Researcher: The target is a STAS/SEC14 domain-containing protein from Gemmatimonadota: MERTHFIEHQGRRILLLDYSGIRDAAEALREIQRSREIVARQPAGSVLVLTHVKDARYNTEVVQALKALVEHNRPYVKASAVVGLGGIQQAIYRTILLFSRRVLKTFDDLEAAKDWLVVQ

The starting design is a minibinder: NIVDELKDFARAIRSFLKDKDDKEFNKLYKKYIKLAKELDKAKKEGDDDKADKLINKLWKVALKMLKILINK

How does it sit?

Modeller: All structures and binding effects here are computed estimates, with no experimental test. Binder helices 1 and 3 lie against two target stretches, Asn59 to Lys67 and Gly87 to Phe99. Helix 2 adds Tyr32, which touches target Phe99.

Researcher: What does the binder mutation W59K do in helix 3?

Modeller: Predicted affinity falls sharply, so the starting design remains the parent, the design each mutation is made on. Trp59 rests against target Lys67, Thr95 and Phe99, whereas the lysine candidate has no reliable placement. Losing the broad ring and bringing a positive charge near target Lys67 may both contribute.

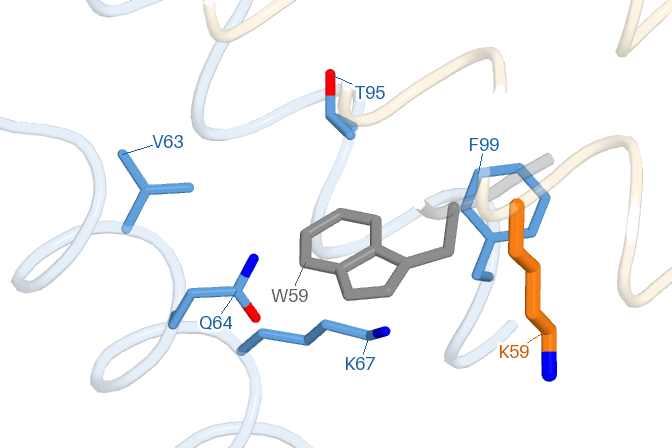
W59K, with the old side chain gray, the new one orange and target residues blue, including Lys67, Thr95 and Phe99. Here and below, any dashes link polar atoms that lie close in one sampled model; the discussion ignores those that don't recur across predictions.

Researcher: And F16N, in helix 1?

Modeller: Predicted binding is about the same, so the parent stays. Phe16 covers target Gly87, Ile88 and Ala91, which asparagine only grazes. New contacts from binder Leu63 to target Thr60 and binder Leu66 to target Ile92 may compensate.

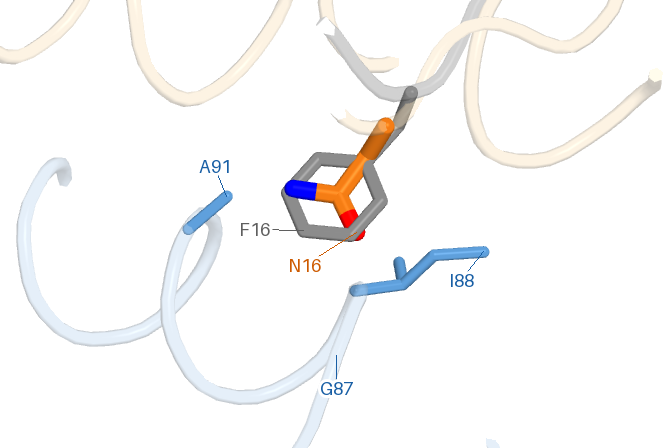
F16N beside target Gly87, Ile88 and Ala91.

Researcher: What about W59H?

Modeller: This candidate is expected to be a much weaker binder, and its position on the target is uncertain. Histidine is aromatic, but probably too small and polar to replace tryptophan across target Lys67, Thr95 and Phe99.

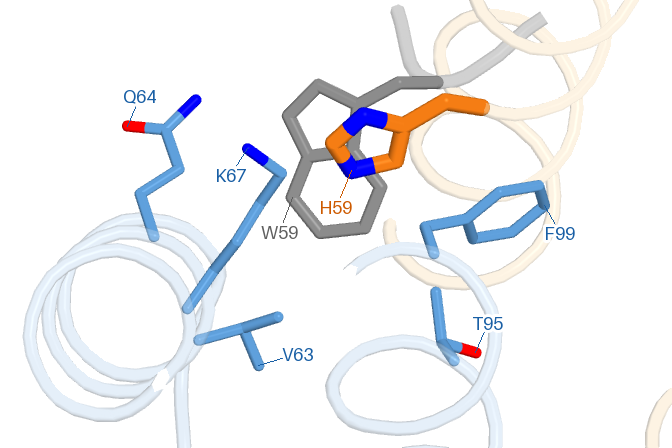
W59H with target Lys67, Thr95 and Phe99.

Researcher: Next door, how does L58F fare?

Modeller: It is predicted to impair binding. Leu58 meets target Phe99, and with phenylalanine no dependable arrangement emerges. The larger, stiffer side chain may crowd that spot.

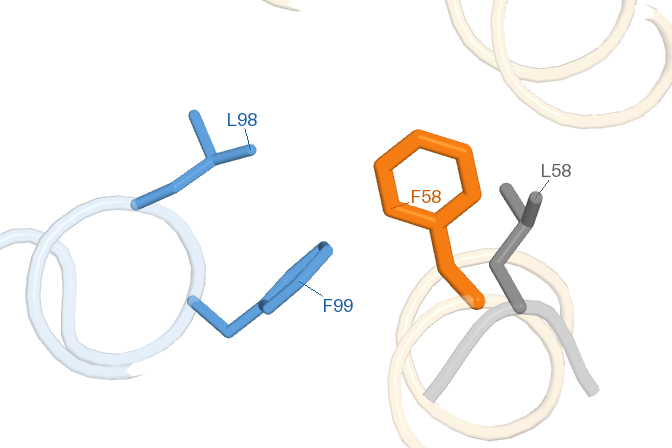
L58F near target Leu98 and Phe99.

Researcher: What does L6Y do in helix 1?

Modeller: Predicted affinity rises, and this candidate becomes the parent. Tyrosine keeps leucine's contacts with target Leu98 and Phe99, perhaps offering them a broader surface. Elsewhere, binder Phe9, Ile55 and Leu66 gain contacts with target Arg94, Phe99 and Val63, respectively.

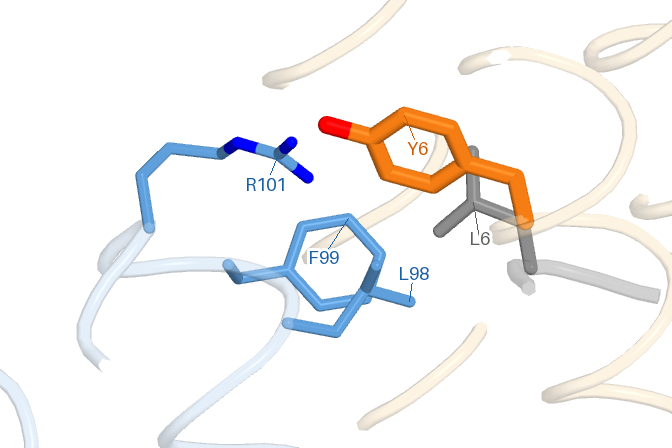
L6Y alongside target Leu98, Phe99 and Arg101.

Researcher: With Tyr6 in place, what about E5Y?

Modeller: The mutation is computed to be unfavorable. In this parent, Glu5 of helix 1 forms a salt bridge with target Arg101. Tyrosine trades that for packing against target Leu98, apparently a poor exchange, and binder Leu66 loses target Val63.

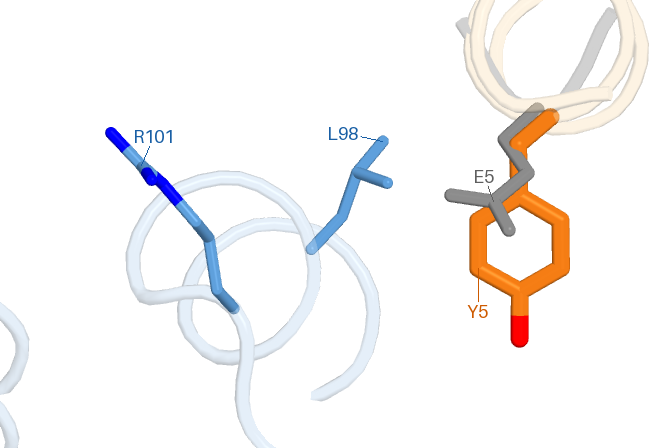
E5Y with target Leu98 and Arg101.

Researcher: And I70R, near the end of helix 3?

Modeller: It is predicted to impair binding severely. Ile70 nestles against target Tyr58, Asn59 and Ile92, while the arginine candidate cannot be placed with any certainty. A long, charged side chain probably fits poorly in this partly hydrophobic corner.

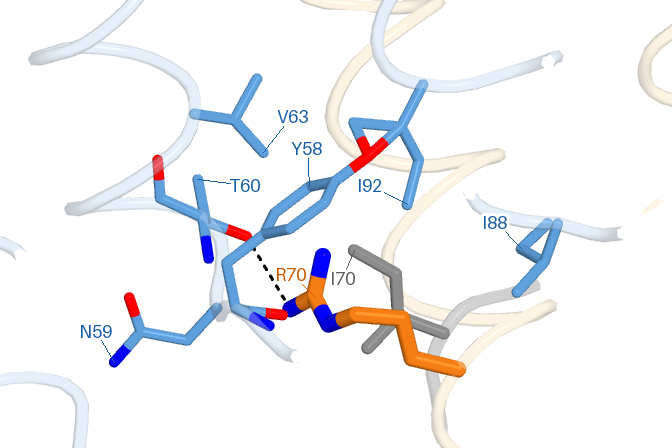
I70R among target Tyr58, Asn59, Ile88 and Ile92.

Researcher: Back in helix 1, what does A12F do?

Modeller: This candidate is expected to be a stronger binder, so the parent now carries L6Y and A12F. Alanine scarcely reaches target Arg94, while phenylalanine lies against both Gln90 and Arg94. Those polar residues have hydrocarbon segments that can support a ring, which may outweigh the lost contact between binder Leu66 and target Val63.

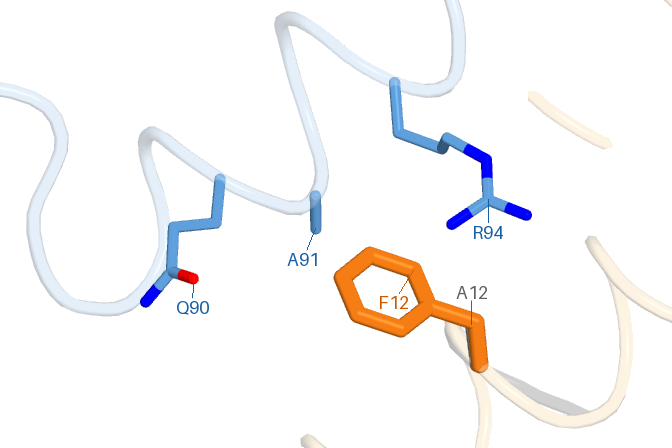
A12F beside target Gln90, Ala91 and Arg94.

Researcher: How does I70F compare with that parent?

Modeller: Predicted affinity falls. Here Ile70 touches target Ile92, and phenylalanine also reaches target Tyr58, Asn59, Thr60, Val63 and Ile88. Binder Phe12 gains target Ala91, while binder Phe9 loses target Phe99. The wider contact does not explain the decline, though the ring may be too bulky to settle comfortably.

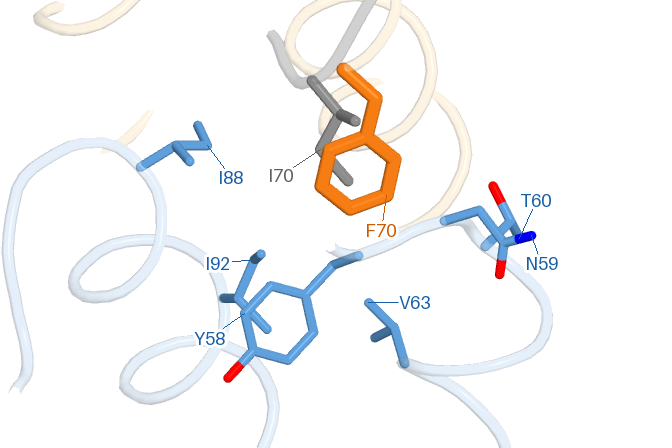
I70F with target Tyr58, Asn59, Thr60, Val63, Ile88 and Ile92.

Researcher: What happens with W59T?

Modeller: It is computed to be strongly unfavorable. Trp59 spans target Gln64, Lys67, Thr95 and Phe99 in this parent, and threonine leaves the binding arrangement unresolved. Its short, branched side chain is unlikely to cover that surface and is also less suited to a helix.

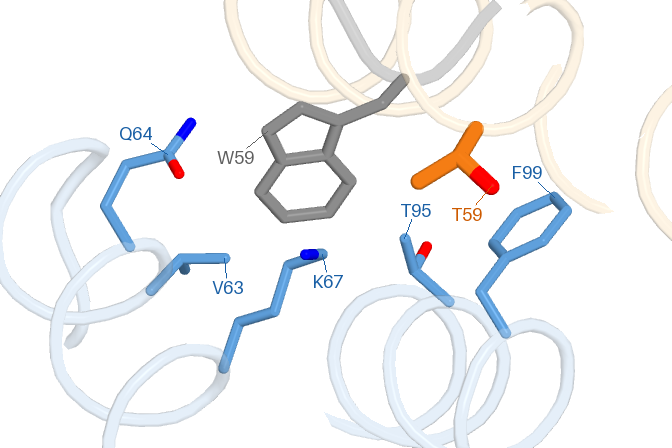
W59T near target Gln64, Lys67, Thr95 and Phe99.

Researcher: And L63R, one turn along helix 3?

Modeller: Predicted affinity falls steeply. Leu63 lies against target Val63 and Gln64. Arginine keeps Gln64 and hydrogen-bonds to it, but gives up Val63. That bond probably cannot repay the lost hydrophobic packing and the cost of partly burying a charge.

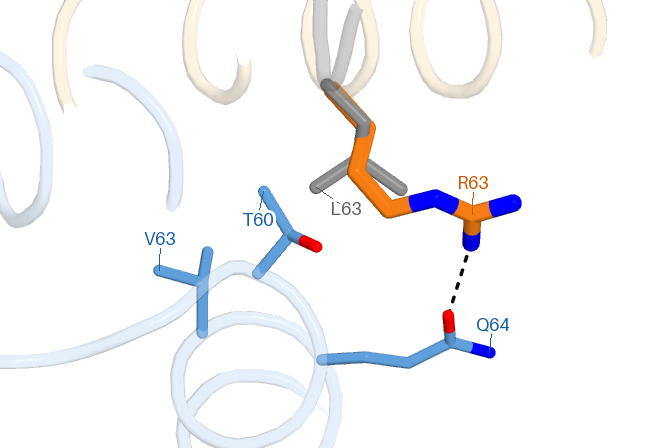
L63R beside target Thr60, Val63 and Gln64.

Researcher: What about F9L in helix 1?

Modeller: It is predicted to improve binding greatly, and joins L6Y and A12F in the parent. Leucine touches the same target residues as phenylalanine: Arg94, Thr95, Leu98 and Phe99. Binder Phe12 gains target Ala91 and binder Ile70 gains target Ile88, while binder Ile13 loses Ala91, and binder Tyr32 and Ala62 lose target Phe99. These shifts do not clearly account for so large an effect. Perhaps the smaller side chain lets the helices seat better.

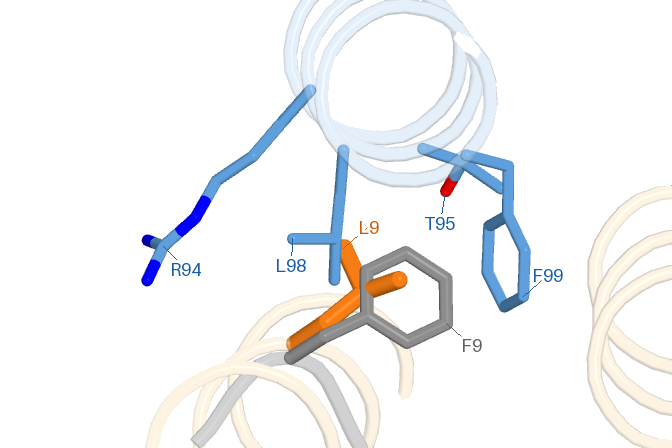
F9L against target Arg94, Thr95, Leu98 and Phe99.

Researcher: On that parent, what does W59E do?

Modeller: This candidate is expected to be a far weaker binder. Glutamate retains tryptophan's contacts with target Lys67 and Phe99 and forms a salt bridge with that lysine, but it loses target Thr95 and sits near the like charge of target Glu71. Nearby, binder Leu63 shifts from target Thr60 and Val63 to Lys67. Repulsion may contribute, but the loss of the large ring is what all the mutations at this position share.

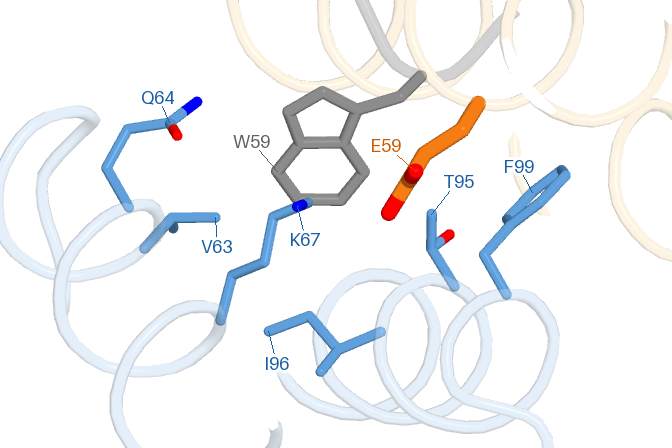
W59E with target Lys67, Thr95, Ile96 and Phe99.

Researcher: How does L66A fare in helix 3?

Modeller: The mutation is computed to be highly unfavorable. Leu66 sits against target Ala91, Ile92 and Thr95, whereas alanine makes no consistent contact and probably leaves a cavity. Binder Lys67 also loses target Thr60, and binder Ile70 loses target Ile88.

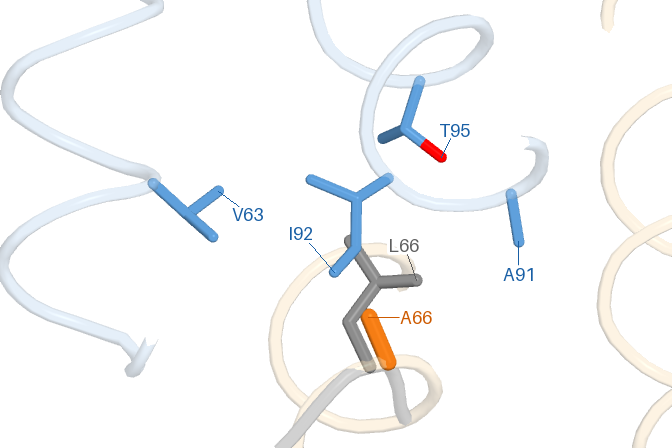
L66A facing target Val63, Ala91, Ile92 and Thr95.

Researcher: And I55E, earlier in that helix?

Modeller: Predicted affinity is essentially unchanged, so the parent keeps Ile55. Isoleucine's contact with target Phe99 gives way to a salt bridge with target Arg101, and binder Trp59 picks up target Ile96. The gains and the loss appear to balance.

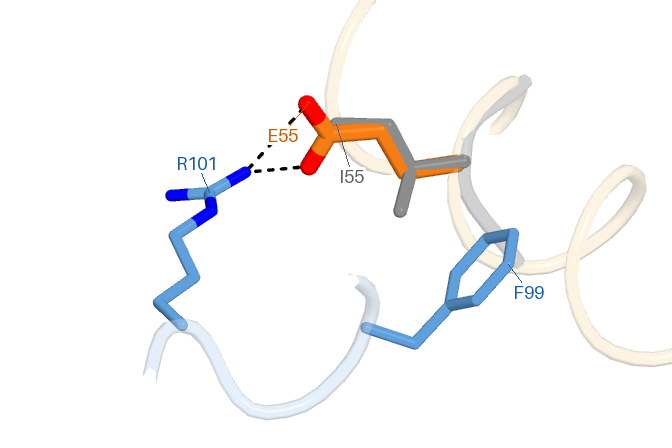
I55E near target Phe99 and Arg101.

Researcher: What does Y32H do in helix 2?

Modeller: It is computed to be roughly neutral and is not carried forward. In this parent Tyr32 only brushes target Phe99, as does histidine, so there is probably little to gain or lose. Binder Leu69 gains a contact with target Ile88, without evident benefit.

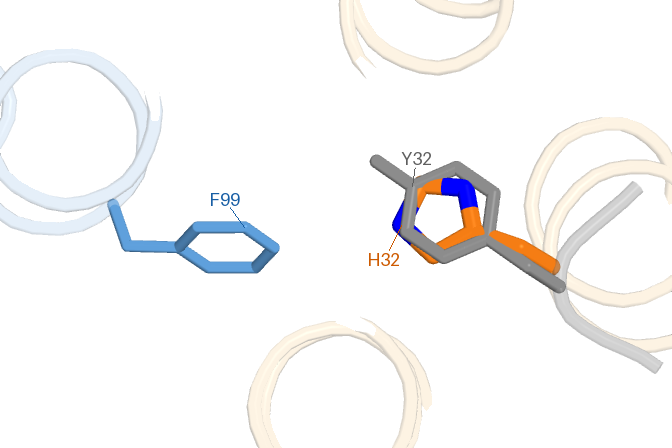
Y32H beside target Phe99.

Researcher: Which candidate comes out best overall?

Modeller: The one carrying L6Y, F9L and A12F. It is expected to be a much stronger binder than the starting design, and its interface is predicted with confidence. Its sequence is: NIVDEYKDLARFIRSFLKDKDDKEFNKLYKKYIKLAKELDKAKKEGDDDKADKLINKLWKVALKMLKILINK

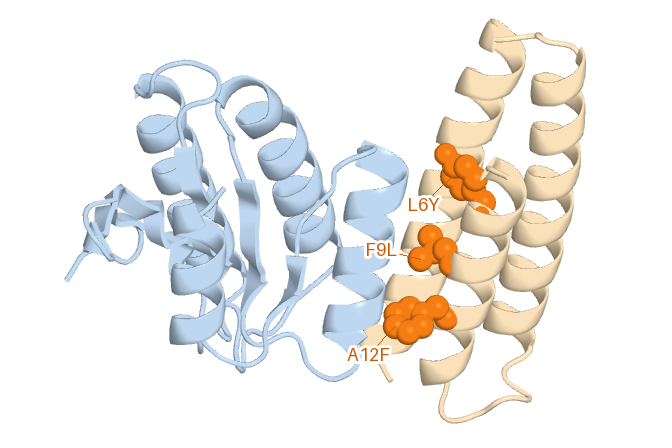
The whole final complex, with the target pale blue, the binder pale orange and the side chains of L6Y, F9L and A12F as orange spheres.

Researcher: So what does this target want from a binder?

Modeller: The predictions favor a mostly hydrophobic face on two helices, with each side chain sized to its site. On binder helix 3, that means the broad ring of Trp59 over target Lys67, Thr95 and Phe99. It also means aliphatic residues around it: Leu58 against target Phe99, Leu63 against target Val63 and Gln64, Leu66 against target Ala91, Ile92 and Thr95, and Ile70 by target Tyr58, Ile88 and Ile92.

On binder helix 1, they favor tyrosine at position 6 against target Leu98 and Phe99, phenylalanine at 12 along target Gln90 and Arg94, and leucine over phenylalanine at 9. Glutamate, which can pair with target Arg101, is preferred to tyrosine at 5. Binder positions 16, 32 and 55 each tolerate the polar replacement tried.

The predictions argue against replacing Trp59, shortening Leu66 to alanine, putting arginine at 63 or 70, or putting phenylalanine at 58 or 70. At positions 59 and 63, a new salt bridge or hydrogen bond does not appear to make up for lost packing.